Design review of a nanobody against Saposin-B-Val

A valine closed the target chain, Saposin-B-Val, and its acidic tail marked one edge of a largely helical binding site. The binder was a nanobody of 120 residues. All structures and outcomes described here came from computation, and none was measured in a laboratory.

Target sequence: GDVCQDCIQMVTDLQNAVRTNSTFVEALVNHAKEECDRLGPGMADMCKNYISQYSEIAIQMMMHMQPKDICGLVGFCEEV

Starting nanobody: QVQLVESGGGMVQPGGSLRLSCAASGFTFKNYLMSWVRRAPGKGPEWVSTILSRSGSTSYADSVKGRFTISRDNAKNTLYLQMNSLKPEDTALYYCATFEVGGFPPSFHWGQGTQVTVSS

The two are predicted to dock like this:
């Protein structure tokens, strides 16, 4: 498949999960923080602080953008 | 280096209006989405609005939709937020922000903010 279309489908599914599952955002953020541990000591804490600082803004913004625009921003679709 | 300078804040009564401006420099403004983010006293940052670079599509937080209008002037490297029907709940430090994807890791840049106070 097309990487742009695959991204659009993934973002659409993520947005739907956020809308329909009241605990999904908390689980997603916690999972992302746990993945920070793969960076090793020192870097893991910095990664977790970064996620804590930006996650609410990023999720709010993502939920109000069209999937194609999100995928353009991150480079899987043509935006500009 | 990216610089974002907000202005236009002030004190206003409920129901009033303000227009915020953000002067941008240090990057190719027209190529980047721009956002307004606000921080109320004692609270974390809250996303307010975004305007896309190419399509010009706009989006708004539910709490401001219908009252606030984001716009940009790419020739002047300036972002705007027209705020109408202001409420005490809109009292906050307002930041303009951009998301930079060209570096790794990607980064969120914002200015020092402009204070908006809505009270009787």
């Amino acid at each position: 498949g097309d990487v742009c279309q695959d991204c659009i489908q993934m973002v659409t599914d993520l947005q739907n999960a956020v809308r329909t599952n009241s605990t999904f955002v908390e689980a997603l953020v916690n999972h992302a923080k746990e993945e920070c541990d793969r960076l090793g000591p020192g870097m893991a804490d910095m990664c977790k602080n970064y996620i804590s600082q930006y996650s609410e803004i990023a999720i709010q913004m993502m939920m109000h953008m069209q999937p194609k625009d999100i995928c353009g921003l991150v480079g899987f679709c043509e935006e500009v | 280096q990216v610089q974002l300078v907000e202005s236009g804040g002030g004190m206003v009564q409920p129901g009033g209006s303000l227009r915020l401006s953000c002067a941008a420099s240090g990057f190719t403004f027209k190529n980047y989405l721009m956002s307004w983010v606000r921080r109320a006293p004692g609270k974390g940052p809250e996303w307010v609005s975004t305007i896309l670079s190419r399509s010009g599509s706009t989006s708004y937080a539910d709490s401001v939709k219908g009252r606030f209008t984001i716009s940009r002037d790419n020739a002047k490297n300036t972002l705007y937020l027209q705020m109408n029907s202001l409420k005490p709940e809109d009292t906050a430090l307002y930041y303009c922000a951009t998301f930079e994807v060209g570096g790794f890791p990607p980064s969120f840049h914002w200015g020092q903010g402009t204070q908006v106070t809505v009270s009787s």

Numbering ran sequentially along each chain, not by an antibody scheme. In the starting model, the nanobody's CDR2 lay against target M61, H64, D69 and the tail residues E79 and V80, while CDR1 met target L73. Framework residues V37, P45, W47 and W110 joined CDR3 in covering the target's helical face from Y50 to H64.

Variant 1. R54L/F99H/F108Y changed binder R54, which lay against target E79 and V80, F99, which had no steady partner, and F108, which rested on target Y54 and I57. It came out behind the starting design in the prediction. No reliable pose emerged, though the added hydroxyl at 108 may have suited that nonpolar patch poorly.

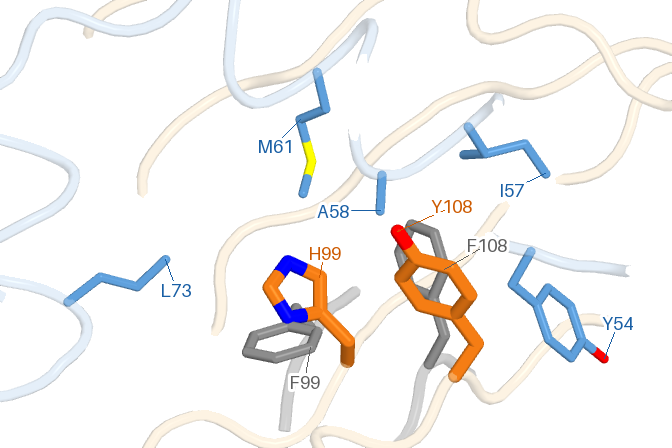
F108Y and F99H near target Y54, I57 and M61, with old side chains gray, new ones orange and target residues blue. Here and below, any dashes link polar atoms that lie close in one sampled model; the discussion ignores those that don't recur across predictions.

Variant 2. L52K/R54F/V101W replaced the leucine on target D69, the arginine on the tail and a valine that grazed target L73. The predicted loss was large. The binder could not be placed with confidence, so any attraction between the new lysine and target D69 went unconfirmed, and the cause stayed open.

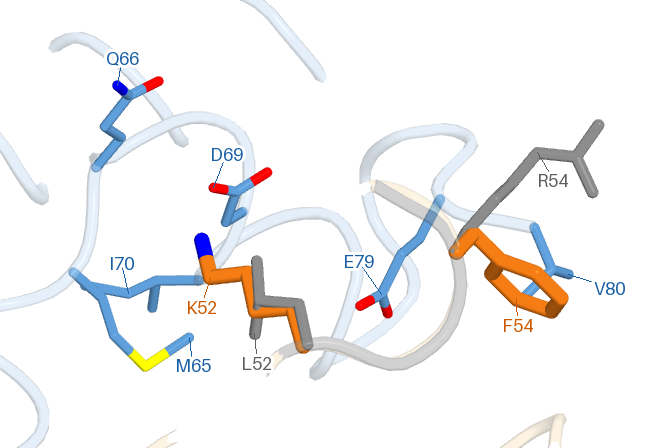
L52K and R54F, laid onto the earlier design's pose, near target D69, E79 and V80.

Variant 3. L52F/F108L put a ring in place of the leucine touching target D69 and took one away from target Y54 and I57. Computed binding went down sharply, and the pose was uncertain. Crowding at 52 and lost aromatic surface at 108 were both plausible causes.

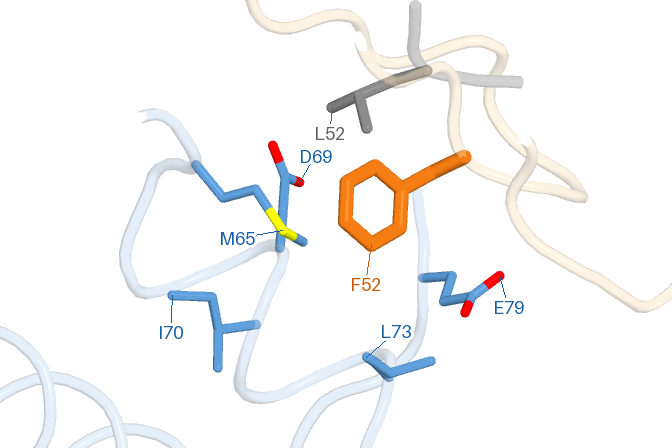
L52F beside target M65, D69 and L73.

Variant 4. S53K/R54Y/V101S/S107G altered the arginine on the tail and three residues, S53, V101 and S107, that only brushed target V80, L73 and Y50, respectively. The set was predicted to be neutral, and the starting design stayed the running best. Binder K53 formed a salt bridge with target E79, the new tyrosine lay on target V80, and binder W110 gained a hydrogen bond to target Y54. The lysine may simply have taken over the old arginine's role beside the acidic tail.

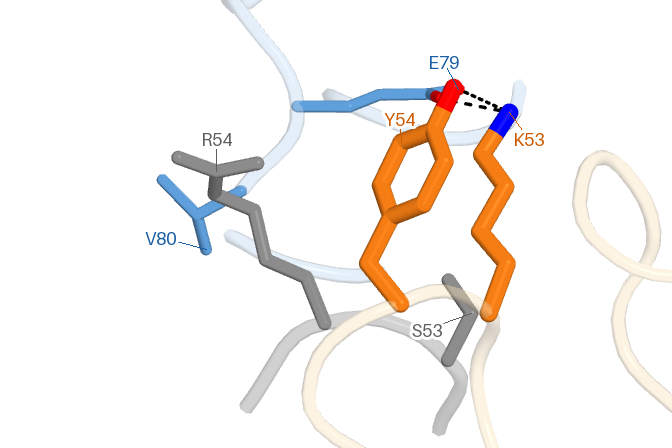
R54Y and S53K beside target E79 and V80.

Variant 5. L52R/R54K/V101I/F108I changed the CDR2 contacts with target D69 and the tail, a faint contact with target L73, and the ring on target Y54 and I57. It was inferior by the score. With no dependable structure, one could only suspect that isoleucine covered the helical face less well than a flat ring.

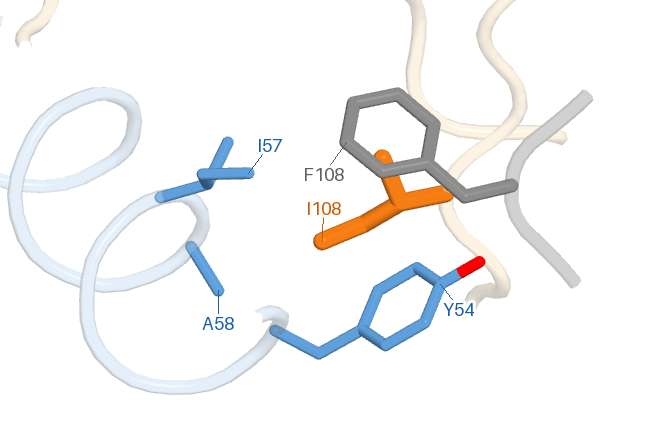
F108I beside target Y54, I57 and A58.

Variant 6. In M34D/R54I/F99I/P106G, binder M34 and F99 had no lasting contacts, R54 touched the tail, and the backbone of P106 hydrogen-bonded to target Y50. The variant fell far behind in the prediction and had no trustworthy pose. Position 34 usually points into a nanobody's core, where an aspartate could have disturbed the fold.

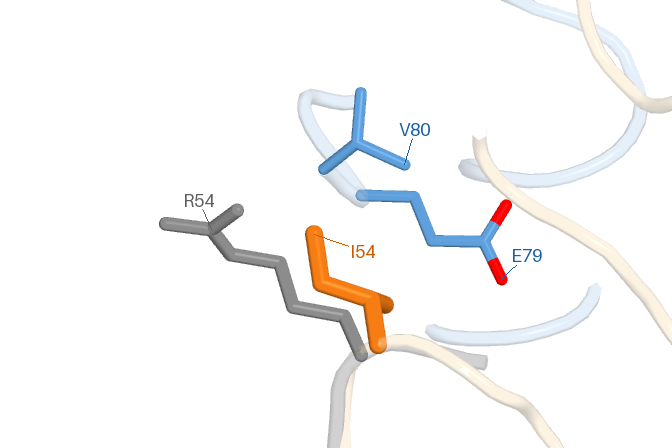
R54I, laid onto the earlier design's pose, near target E79 and V80.

Variant 7. M34D/R54I/F99I/G102L repeated three of those substitutions, kept P106 and changed a CDR3 glycine. Of the old residues, only R54 steadily touched the target. A large predicted loss followed, again with an unsettled pose. Losing the proline was thus unnecessary for such a drop, and suspicion fell on the shared substitutions, with M34D the likeliest on chemical grounds.

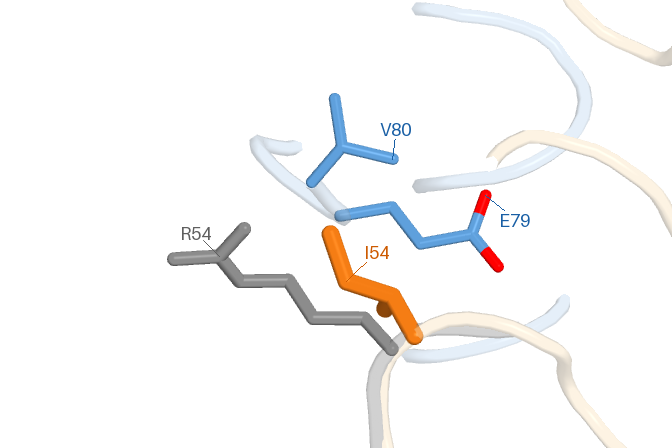
R54I beside target E79 and V80, with this variant overlaid on the earlier design's pose.

Variant 8. L52N/S107E put a polar side chain in place of the leucine on target D69, and an acid in place of the serine skimming target Y50. Computed binding went down. Binder N52 only grazed target M65 and D69, and E107 stayed marginal, although L33 picked up target M65. Looser packing at 52 seemed the likelier cause.

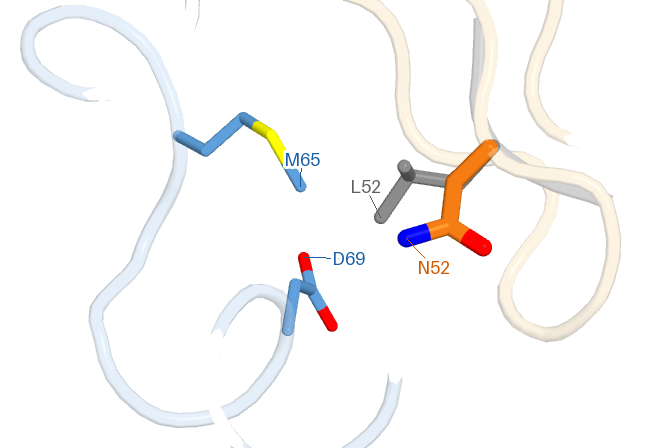
L52N beside target M65 and D69.

Variant 9. R54I/G102R/F108W replaced the arginine on the tail, a glycine without a partner and the phenylalanine on target Y54 and I57. It came out ahead in the prediction and became the running best. Binder W108 kept both contacts, reached target A58 and M61, and made a backbone hydrogen bond to target Y50. Binder I54 lay on target V80 and bonded to it backbone to backbone, while R102 found no steady partner. The broader indole and the pairing with the tail could each have contributed.

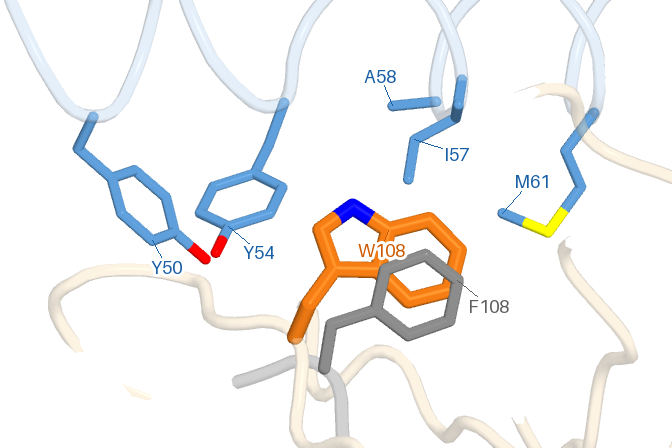
F108W among target Y50, Y54, I57, A58 and M61.

Variant 10. L33I/L52F/V101L/W108L changed binder L33 and V101 on target L73, L52 on target D69 and V80, and the new tryptophan on the helical face. It was far inferior by the score and gave no credible pose. As in variant 3, phenylalanine at 52 came with leucine at 108, suggesting that at least one of them fitted badly.

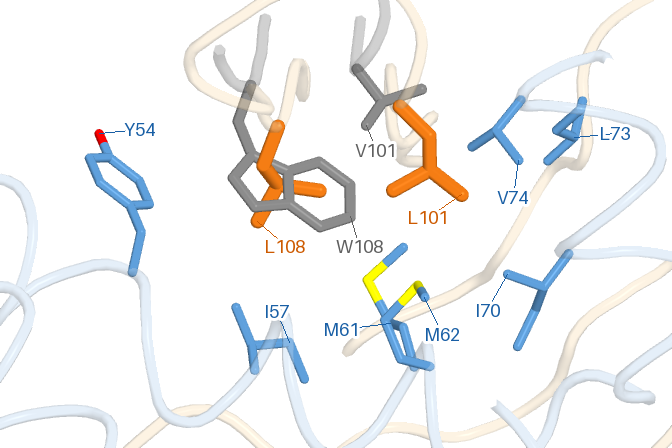
W108L and V101L near target Y54, I57, M61, L73 and V74.

Variant 11. L33K/T50Y/I54S/V101Y replaced the same two partners of target L73, the threonine on target M61 and the isoleucine on target V80. The set was predicted to be strongly deleterious. Its contacts could not be read reliably, but a charge and two bulky rings may have been too much for the nonpolar middle of the site.

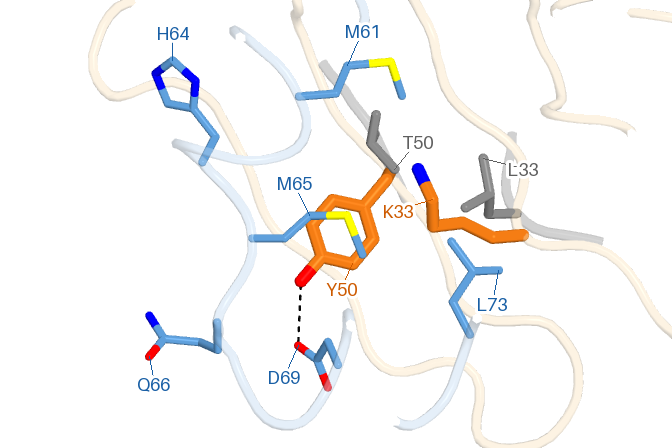
T50Y and L33K near target M61, M65, D69 and L73.

Variant 12. N31H/S59Y changed a CDR1 asparagine with no stable contact and a CDR2 serine against target H64. It brought a predicted gain, and both substitutions were carried forward. Binder Y59 lay along target H64 and M65 and hydrogen-bonded to target D69 and the backbone of Q66. Tyrosine offered both a packing surface and a far-reaching hydroxyl, which could explain the gain. Binder H31 still lacked a partner, though an indirect effect was not excluded.

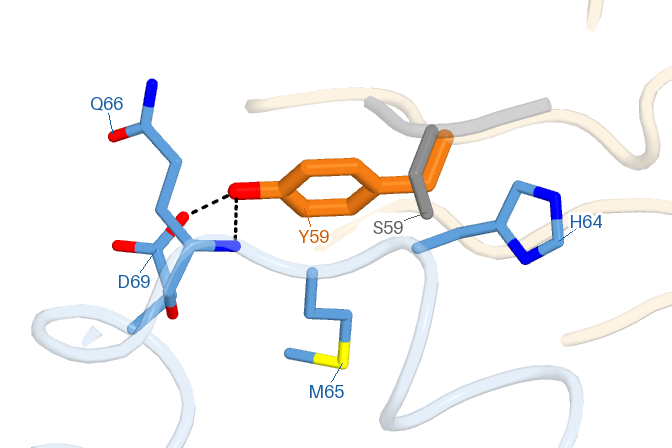
S59Y beside target H64, M65, Q66 and D69.

Variant 13. Y59H/P106V/S107T exchanged that tyrosine, with its bonds to target Q66 and D69, and two CDR3 residues then only skimming target Y50. Computed binding dropped steeply. Binder H59 touched target M65 and bonded to the backbone of H64, but both of the tyrosine's hydrogen bonds were gone. Binder V106 gained a backbone bond to target Y50 and F99 met target M61, while W47 left target I57 and W108 left target M61. Histidine's shorter reach was a likely cause, although the CDR3 changes may also have mattered.

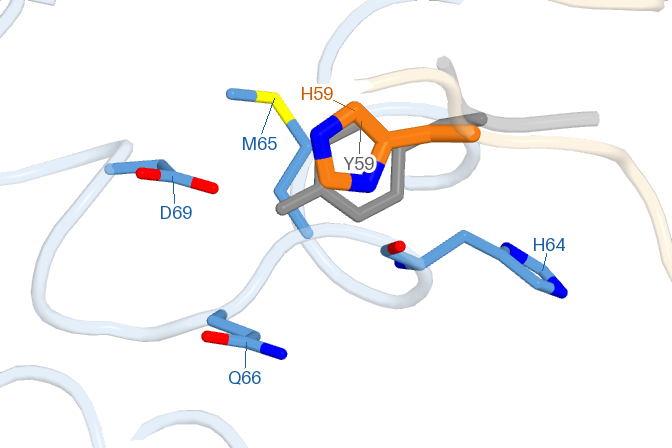
Y59H beside target H64, M65, Q66 and D69.

Variant 14. L52V/S53F/I54W/S57K rebuilt CDR2, where L52 touched target M65, D69 and V80, S53 and I54 paired with the tail's backbone, and S57 grazed target D69. It came out behind in the prediction. Binder W54 spread over target G72, L73 and the tail and hydrogen-bonded to target D69, while F53 met target E79 and K57 met target Q66. However, V52 retained only target D69, and positions 53 and 54 lost their backbone bonds. The added bulk apparently did not compensate for that pairing.

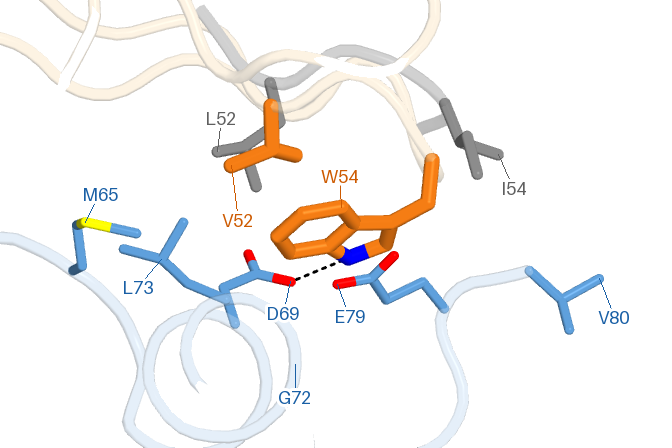
I54W and L52V near target D69, G72, L73, E79 and V80.

Variant 15. T50V/I54R/S57R/S107E changed the threonine on target M61, the isoleucine on the tail and serines lightly touching target D69 and Y50. It was superior by the score and became the running best. Binder R57 formed a salt bridge with target D69, despite the like charge of target K68 nearby. Binder V50 stayed on target M61, the restored R54 kept the backbone bond to target V80, and E107 remained peripheral. Elsewhere, F99 reached target M61 and R102 target L73, while W47 lost target I57 and W108 target M61. The salt bridge and a more hydrophobic partner for the methionine were plausible contributors, but neither was tested alone.

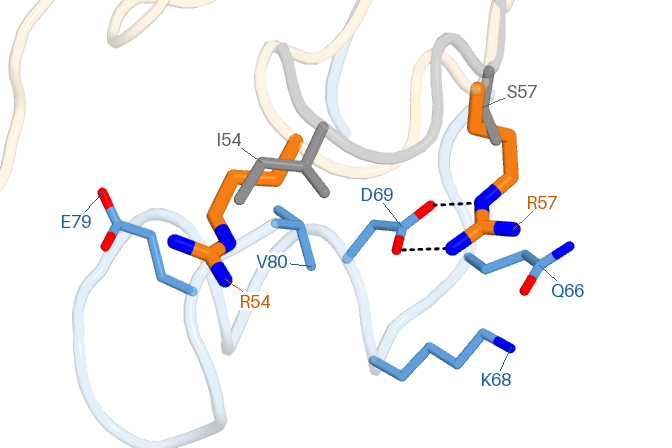
I54R and S57R near target K68, D69, E79 and V80.

Variant 16. L33R/L52A/S55G/Y59T placed a charge where L33 met target L73. It also shortened L52 on target D69 and V80, S55 at the tail's backbone, and Y59 along target H64 to Q66 and D69. The result was a large predicted loss, with no convincing placement of the binder. Stripping so much from CDR2 could account for it, as could an arginine facing a leucine.

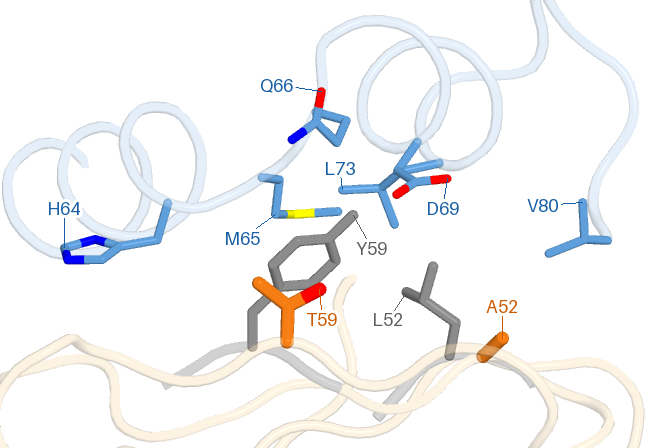
Y59T and L52A near target H64, M65, Q66, D69 and V80.

Variant 17. S55V/R57K/W108Y replaced the serine paired with the backbone of target V80, the arginine bridging to target D69 and the tryptophan on target Y54 and I57. It was predicted to be deleterious. Binder K57 preserved the salt bridge and added a hydrogen bond to target Q66, but Y108 no longer reached target I57. Binder V55 touched target V80, yet positions 53 and 55 both lost their backbone bonds to it. Weaker tail pairing and the smaller ring seemed likelier causes than the lysine.

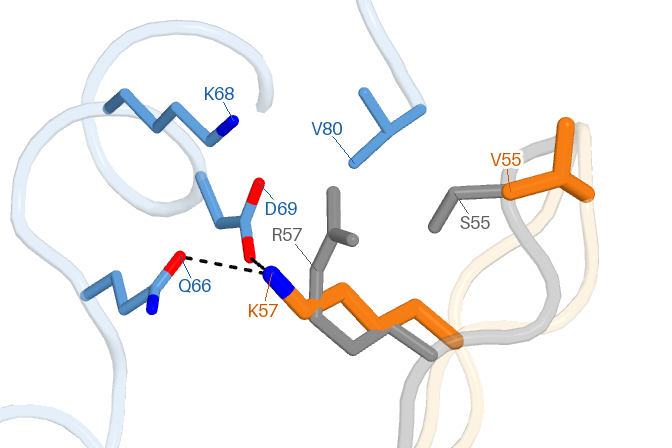
R57K and S55V near target Q66, K68, D69 and V80.

The best design overall was variant 15, far ahead of the start in the prediction. It carried N31H/T50V/S57R/S59Y/G102R/S107E/F108W, with position 54 back at arginine, and its interface was modelled with confidence.

Final nanobody: QVQLVESGGGMVQPGGSLRLSCAASGFTFKHYLMSWVRRAPGKGPEWVSVILSRSGRTYYADSVKGRFTISRDNAKNTLYLQMNSLKPEDTALYYCATFEVRGFPPEWHWGQGTQVTVSS

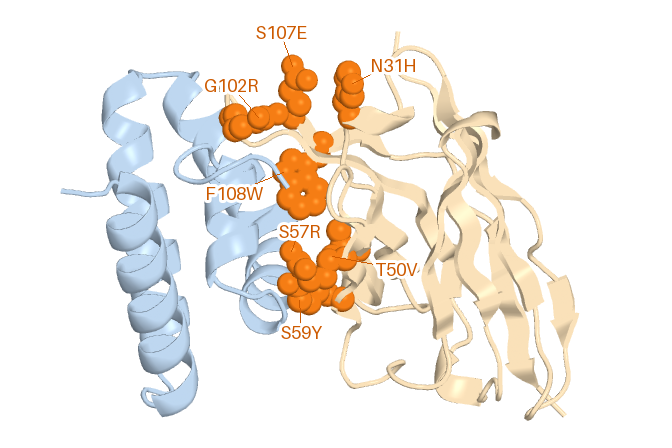
The whole final complex, with the target pale blue, the binder pale orange and side chains that differ from the start as orange spheres.

On the helical face, the predictions favored broad nonpolar cover. Binder W108 and W110 lay on target Y54 and I57, with V37 and P45 also on I57. Binder W47, V50 and F99 surrounded target M61, and L33 and V101 met target L73. Tryptophan or phenylalanine suited position 108, whereas every variant with leucine, isoleucine or tyrosine there fell behind.

Around target D69, the predictions favored leucine at binder position 52, a tyrosine at 59 that could both pack and hydrogen-bond, and a long basic side chain at 57. The target's tail was held by backbone bonds from binder residues 53 to 55 to V80, and by a salt bridge from binder R102 to E79. Both isoleucine and arginine at 54 supported the backbone pairing, so loop geometry appeared to matter more than charge at that position.

The predictions argued against replacing binder L52, shortening Y59, putting a charge at 33 or 34, and adding CDR2 bulk at the expense of backbone bonds. Because every variant combined substitutions, each of these preferences remained an inference from sets of changes.